Engineer: How does a helical binder grip a site made largely of loops, where backbone and polar side chains mingle with small nonpolar patches? The target is a bacterial Fe2OG dioxygenase domain-containing protein, and the design is a 63-residue minibinder.

Target: MTPPITLIGSFVSDTDRLFDDLMDSIEWDERMSSRRTASFGVAYNYSQMQYPSAPMPPPLEALCDKLRSELGFRPNNCLASHYVDGTSSMGFHSDDTAKLASGTGVGIVSLGANRHIIFRNKADSSIELSYELPAGSLLYMPGAMQREWLHAIPKTPSTGGRISLTFRLLI

Starting binder: MKKISKENYKKIKFLFDDIKFDLEEIEKVLKKGDVELFKYYVDSTSKDIKSNLKMILEILEEQ

Co-folded model of the target and the binder:
């Protein structure tokens, strides 16, 4: 049994420049120890985190256009997460799907250091699968899988940072 | 008797599950027996756990 994801290894080119541009321009929310965040586009109405609407930077608008071509829908929100180094992590969770447009999911573009995502099946926790998220990759998680799978980004010894760009079409 | 609100439960659960994951990862590293790797995980994780527990208390104070 495997999670019904789509993983494209070379979705974005020139990833080092994009990483540097975003690091120079984003004003990160640094309240969490494990990672930093910023939200762009329509307001991100997540029950624990309330981010107001914000203009989406042009490079992220361009990615929304590219994602429309690849996924068949144009995202209107991007949550950027900065994993400062290998000590940054994200524990097991499922994304809230209540505000996702019907038939859509979550697209994650990765920049910077290579990290792993682990999927754990909710019905049988002995089922775990690990996937690499290299710079320039797109991971697509259909909304329907969030009911059956948890995902996490474990800590790992590394010297580089990672930016995760999580795109959604919110209603 | 005051109950944790539905909204705050979700915030707290997210922070709590981060801590559970960190402990699972440290245990795996402990089983490998690598001293320097284990020290690395313990040092970084202790900071994250303290931060998350502090945030949980702040959420409850604001309720």
């Amino acid at each position: 049994m495997t999670p019904p994801i789509t993983l494209i290894g070379s979705f974005v080119s020139d990833t080092d420049r994009l990483f540097d541009d975003l690091m120079d321009s984003i004003e990160w929310d640094e309240r969490m120890s494990s990672r930093r965040t910023a939200s762009f586009g329509v307001a991100y109405n997540y029950s624990q985190m309330q981010y107001p609407s914000a203009p989406m930077p042009p490079p992220l608008e361009a990615l929304c256009d590219k994602l429309r071509s690849e996924l068949g829908f144009r995202p209107n929100n991007c949550l950027a997460s900065h994993y400062v180094d290998g000590t940054s992590s994200m524990g097991f969770h499922s994304d809230d799907t209540a505000k996702l447009a019907s038939g859509t999911g979550v697209g994650i573009v990765s920049l910077g250091a290579n990290r792993h995502i682990i999927f754990r099946n909710k019905a049988d926790s002995s089922i775990e699968l690990s996937y690499e998220l290299p710079a320039g990759s797109l991971l697509y998680m259909p909304g329907a899988m969030q009911r059956e799978w948890l995902h996490a980004i474990p800590k790992t010894p590394s010297t580089g940072g990672r930016i995760s760009l999580t795109f959604r079409l919110l209603i | 008797m005051k109950k944790i609100s539905k909204e705050n439960y979700k915030k707290i659960k997210f922070l709590f599950d981060d801590i559970k994951f960190d402990l699972e990862e440290i245990e795996k590293v402990l089983k490998k027996g690598d001293v320097e790797l284990f020290k690395y995980y313990v040092d970084s994780t202790s900071k994250d756990i303290k931060s998350n527990l502090k945030m949980i208390l702040e959420i409850l104070e604001e309720q």

Analyst: Two binder helices face that site. Every structure here, and every gain, loss or tie, is a computational estimate rather than a measurement. Each round compares binder replacements with the parent, the best design so far.

Engineer: Is binding preserved with Lys47 to Tyr?

Analyst: No, it's predicted to drop. On helix 2, lysine grazes target Ser33 and tyrosine rests against it. Binder Lys28 also comes near target Arg120, so charge repulsion may contribute.

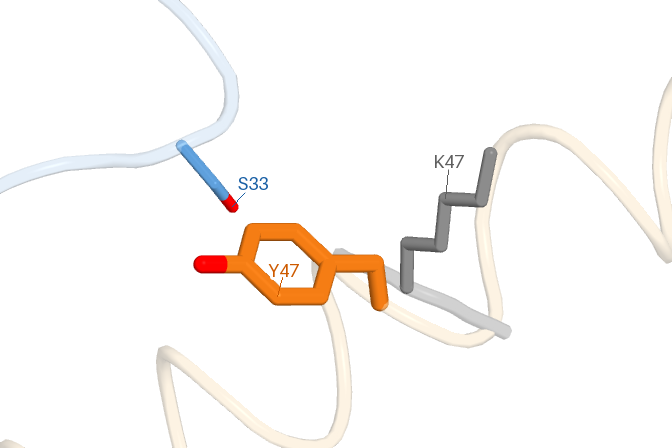
Lys47 to Tyr beside target Ser33, with the old side chain gray, the new one orange and target residues blue. These views use one predicted model apiece and draw its polar contacts as dashes; some don't hold up in repeat predictions, and the text doesn't count them.

Engineer: How do Phe21 to Val, Lys47 to Arg and Asp48 to Thr together compare with the parent?

Analyst: They probably underperform it by far, and no reliable bound arrangement emerges. In the parent, Phe21 on helix 1 covers target Gly91, Phe92 and Ala152 through Pro154. Binder Asp48 hydrogen-bonds to target Ser33 and forms a salt bridge with target Lys155. Losing the ring or the charge could be costly, but the effects aren't separable.

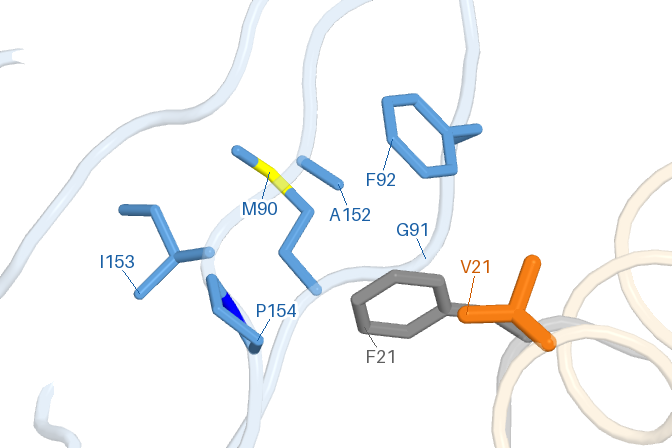
Phe21 to Val among target Gly91, Phe92, Ala152 and Pro154.

Engineer: Does combining Asp18 to Asn, Phe21 to Leu and Asp48 to Tyr favor binding or disfavor it?

Analyst: It strongly disfavors predicted binding, again leaving the binder's placement uncertain. The same ring and charge disappear, and the hydrogen bond from binder Asp18 to target Gly91's backbone may suffer too.

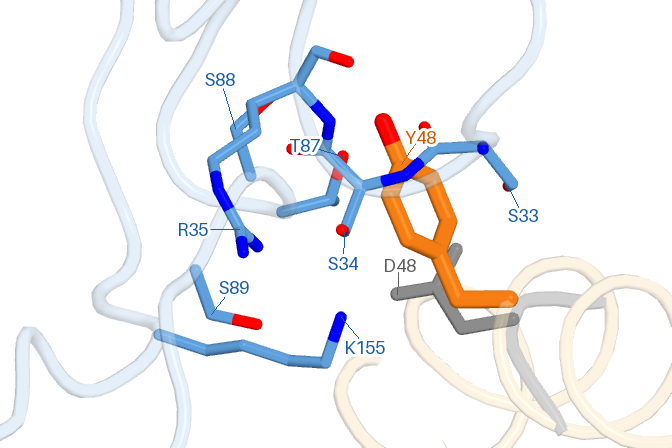
Asp48 to Tyr, overlaid on the parent's pose, near target Ser33, Ser34 and Lys155.

Engineer: Tyr40 to Trp: stronger or weaker?

Analyst: Stronger, by prediction, and this becomes the parent. On helix 2, tyrosine contacts target Thr87 and Pro157, while tryptophan also reaches Gly86, Lys155 and Thr156. The broader ring plausibly bridges these loops better, although binder Tyr41 stops packing against target Lys155.

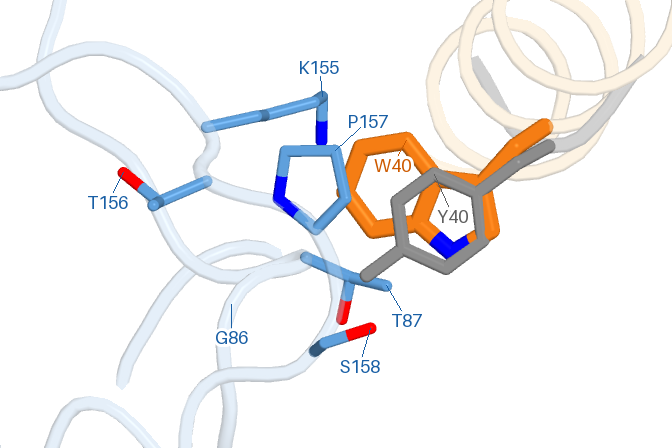
Tyr40 to Trp beside target Gly86, Thr87 and Lys155 through Ser158.

Engineer: Are Glu7 to Arg, Phe14 to Val and Leu15 to Val jointly affinity-enhancing or affinity-reducing?

Analyst: They're expected to be reducing. All three helix 1 positions lose touch with the target, and binder Asp48 loses its hold on target Ser33 and Ser34. Binder Phe14 is a suspect because it lies against target Ser47 and His93 in the parent, whereas the other two only skim the surface.

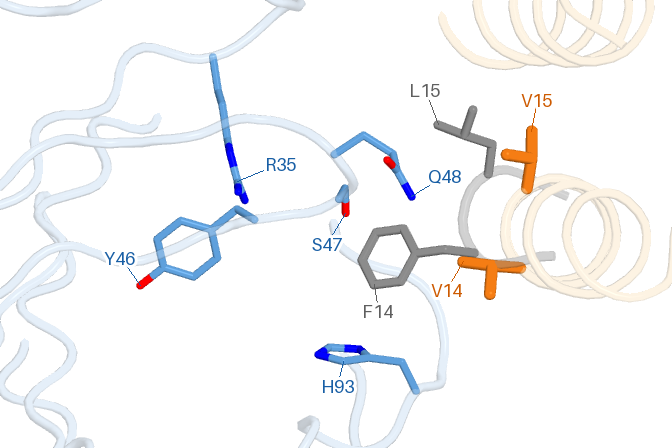
Phe14 to Val and Leu15 to Val near target Ser47, Gln48 and His93.

Engineer: Does Glu7 to Ser preserve binding?

Analyst: Yes, predicted binding is essentially preserved, and the parent stays. Only a glancing contact with target Gln50 disappears, which suggests it contributes little.

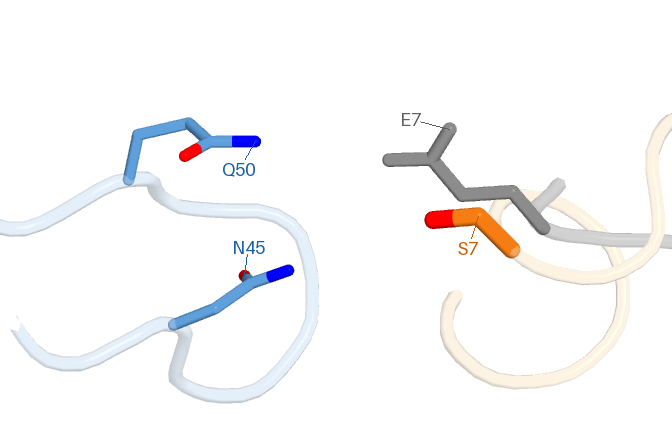
Glu7 to Ser near target Asn45 and Gln50.

Engineer: Evaluate Leu15 to Glu, Glu25 to Lys and Ser44 to Asn together.

Analyst: They probably fall far short of the parent. Binder Glu15 gains a hydrogen bond to target Gln48, and binder Lys25 brushes target Lys155 instead of Pro154. Position 44 keeps target Thr87 and trades packing against Lys155 for a backbone hydrogen bond. These contacts don't explain so large a loss.

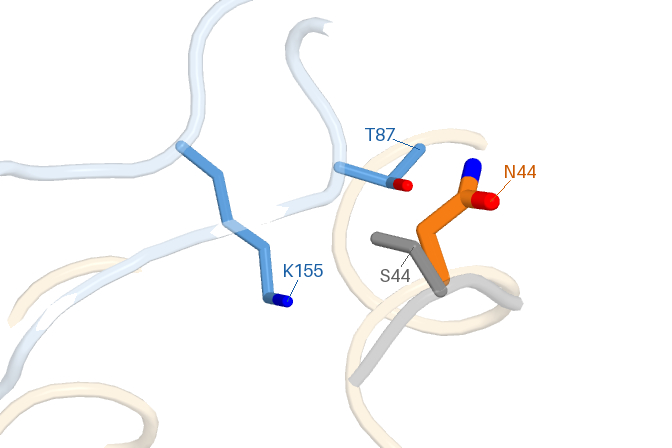
Ser44 to Asn beside target Thr87 and Lys155.

Engineer: Does Asp18 to Gln favor binding or disfavor it?

Analyst: It favors predicted binding and is carried forward. This helix 1 position keeps its hydrogen bond to target Gly91's backbone and now also packs against that residue. A longer, neutral amide may fit the exposed backbone better than a short carboxylate.

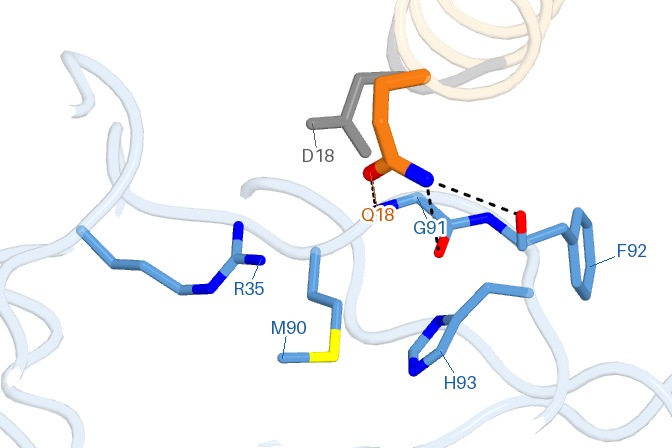
Asp18 to Gln beside target Gly91, Phe92 and His93.

Engineer: Is binding stronger or weaker with Lys11 to Arg?

Analyst: Neither; it's modelled as about equal, so the parent stays. Both long, positive side chains lie against target Ser47 and Gln48. An added contact between binder Met55 and target Gln48 brings no clear benefit.

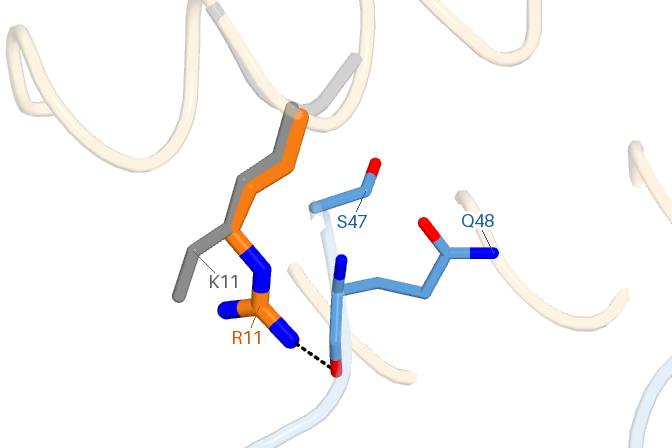
Lys11 to Arg beside target Ser47 and Gln48.

Engineer: Should Ser44 to Ala enhance affinity or reduce it?

Analyst: It's expected to do neither, and serine stays. Both small residues fit against target Thr87 and Lys155, so the hydroxyl seems dispensable. Binder Leu37 loses contact with target Pro157 at no evident cost.

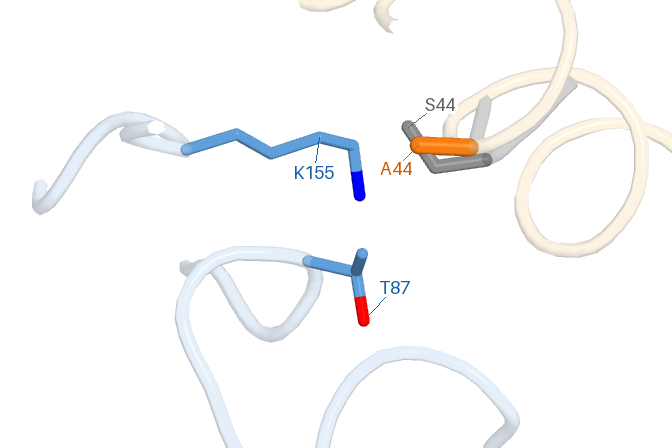
Ser44 to Ala beside target Thr87 and Lys155.

Engineer: Is binding preserved with Lys11 to Arg, Phe16 to Leu and Thr45 to Ser?

Analyst: Preserved and improved in the prediction, so all three enter the parent. Binder Arg11 keeps target Gln48 but loses Ser47. Position 16 has no lasting target contact either way, and position 45 still just grazes target Lys155. The contacts don't explain the gain. Arginine alone is neutral, which points to the other replacements or the combination.

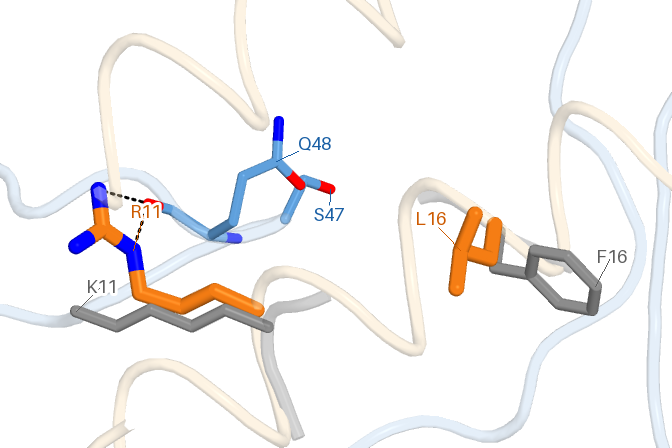
Lys11 to Arg and Phe16 to Leu, with target Ser47 and Gln48.

Engineer: How does Asn52 to Asp compare with that parent?

Analyst: It probably matches it, and isn't kept. Neither residue steadily engages the target from helix 2, although binder Ser51 gains a hydrogen bond to target Ser33's backbone.

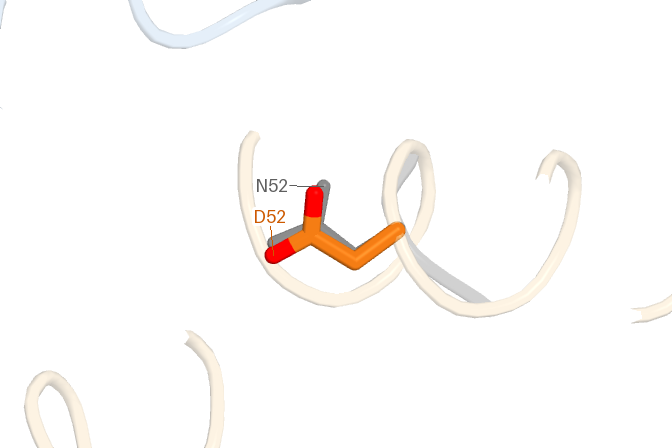
Asn52 to Asp, with no target residue close enough to draw.

Engineer: Does Ser51 to Asn favor binding or disfavor it?

Analyst: Neither, the prediction suggests, so serine stays. Serine skims the target loop from Arg31 to Ser33. Asparagine hydrogen-bonds to that loop's backbone and packs against its Met32 and Ser33. The cost of stripping water from these polar groups may cancel the benefit.

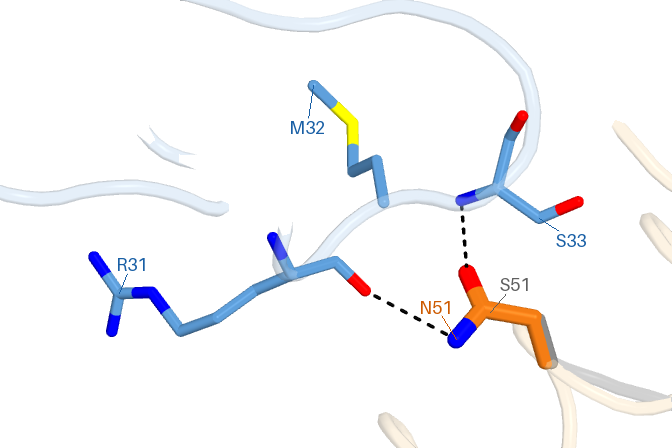
Ser51 to Asn beside target Arg31, Met32 and Ser33.

Engineer: Pick the word for Tyr41 to Phe: stronger or weaker?

Analyst: Neither; computed binding is about equal, and tyrosine stays. Removing the hydroxyl loses a hydrogen bond to target Lys155's backbone, but the ring now contacts Lys155 as well as target Pro157, which may compensate.

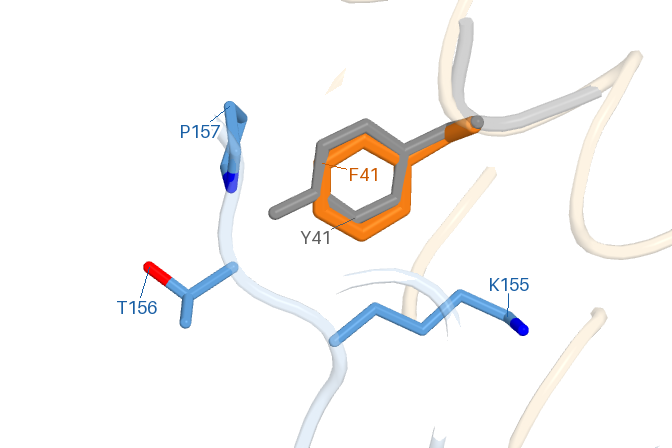
Tyr41 to Phe beside target Lys155, Thr156 and Pro157.

Engineer: Is Ser45 to Trp affinity-enhancing or affinity-reducing?

Analyst: It's expected to be reducing. Tryptophan presses against target Lys155, which serine hardly reaches, and binder Tyr41 and Ser44 gain contacts with that lysine. However, binder Asp48 stops packing against target Ser33, so the bulk may disturb the neighboring fit.

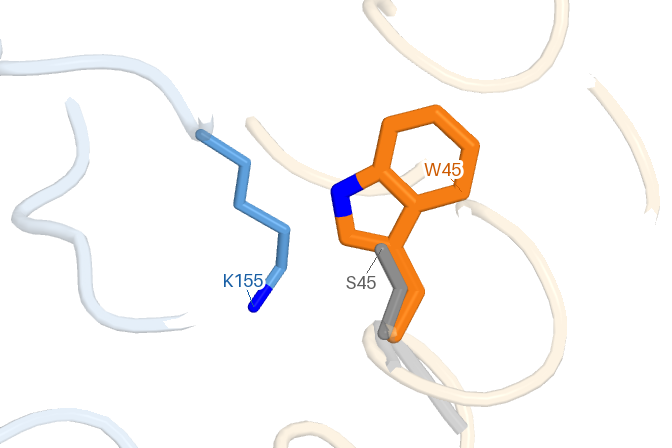
Ser45 to Trp beside target Lys155.

Engineer: Is binding preserved with Phe21 to Met?

Analyst: No, it's predicted to fall. Both residues contact target Gly91, Phe92, Ala152 and Pro154, so the partners alone don't explain it. A flat, rigid ring may cover this patch better than a flexible chain.

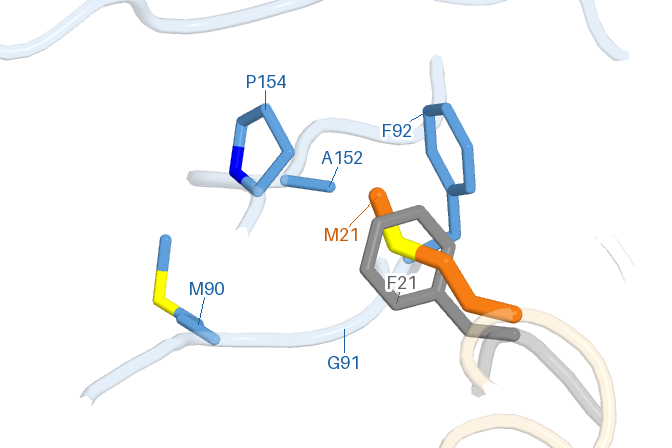
Phe21 to Met among target Gly91, Phe92, Ala152 and Pro154.

Engineer: Which design ranks best overall?

Analyst: The one carrying Tyr40 to Trp, Asp18 to Gln, Lys11 to Arg, Phe16 to Leu and Thr45 to Ser. It's predicted to bind far better than the start, with a confidently modelled interface.

Final binder: MKKISKENYKRIKFLLDQIKFDLEEIEKVLKKGDVELFKWYVDSSSKDIKSNLKMILEILEEQ

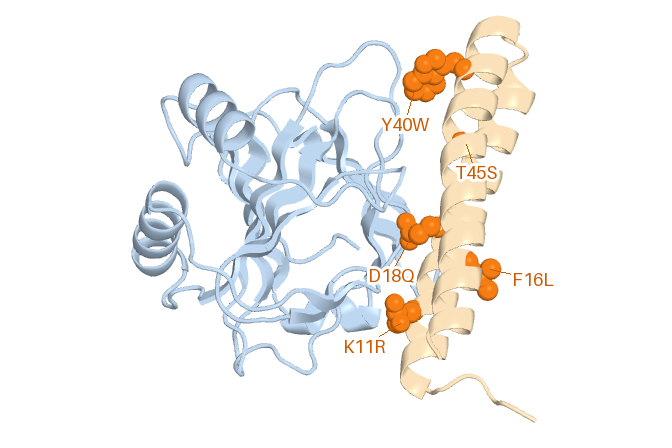
The final complex, with the target pale blue, the binder pale orange and side chains that differ from the start as orange spheres.

Engineer: What does this target want from a binder?

Analyst: On helix 1, the predictions favor phenylalanine at 21 over the target patch around Phe92 and Pro154, and glutamine at 18 against target Gly91's backbone. On helix 2, they favor tryptophan at 40 spanning target Thr87 and Pro157. They accept tyrosine or phenylalanine at 41, and small residues at 44 and 45.

They also support keeping binder Phe14 against target His93 and binder Asp48 paired with target Lys155, though that evidence comes from combined replacements. They argue against methionine at 21, tryptophan at 45 and tyrosine at 47, and against assuming that an extra hydrogen bond improves a design.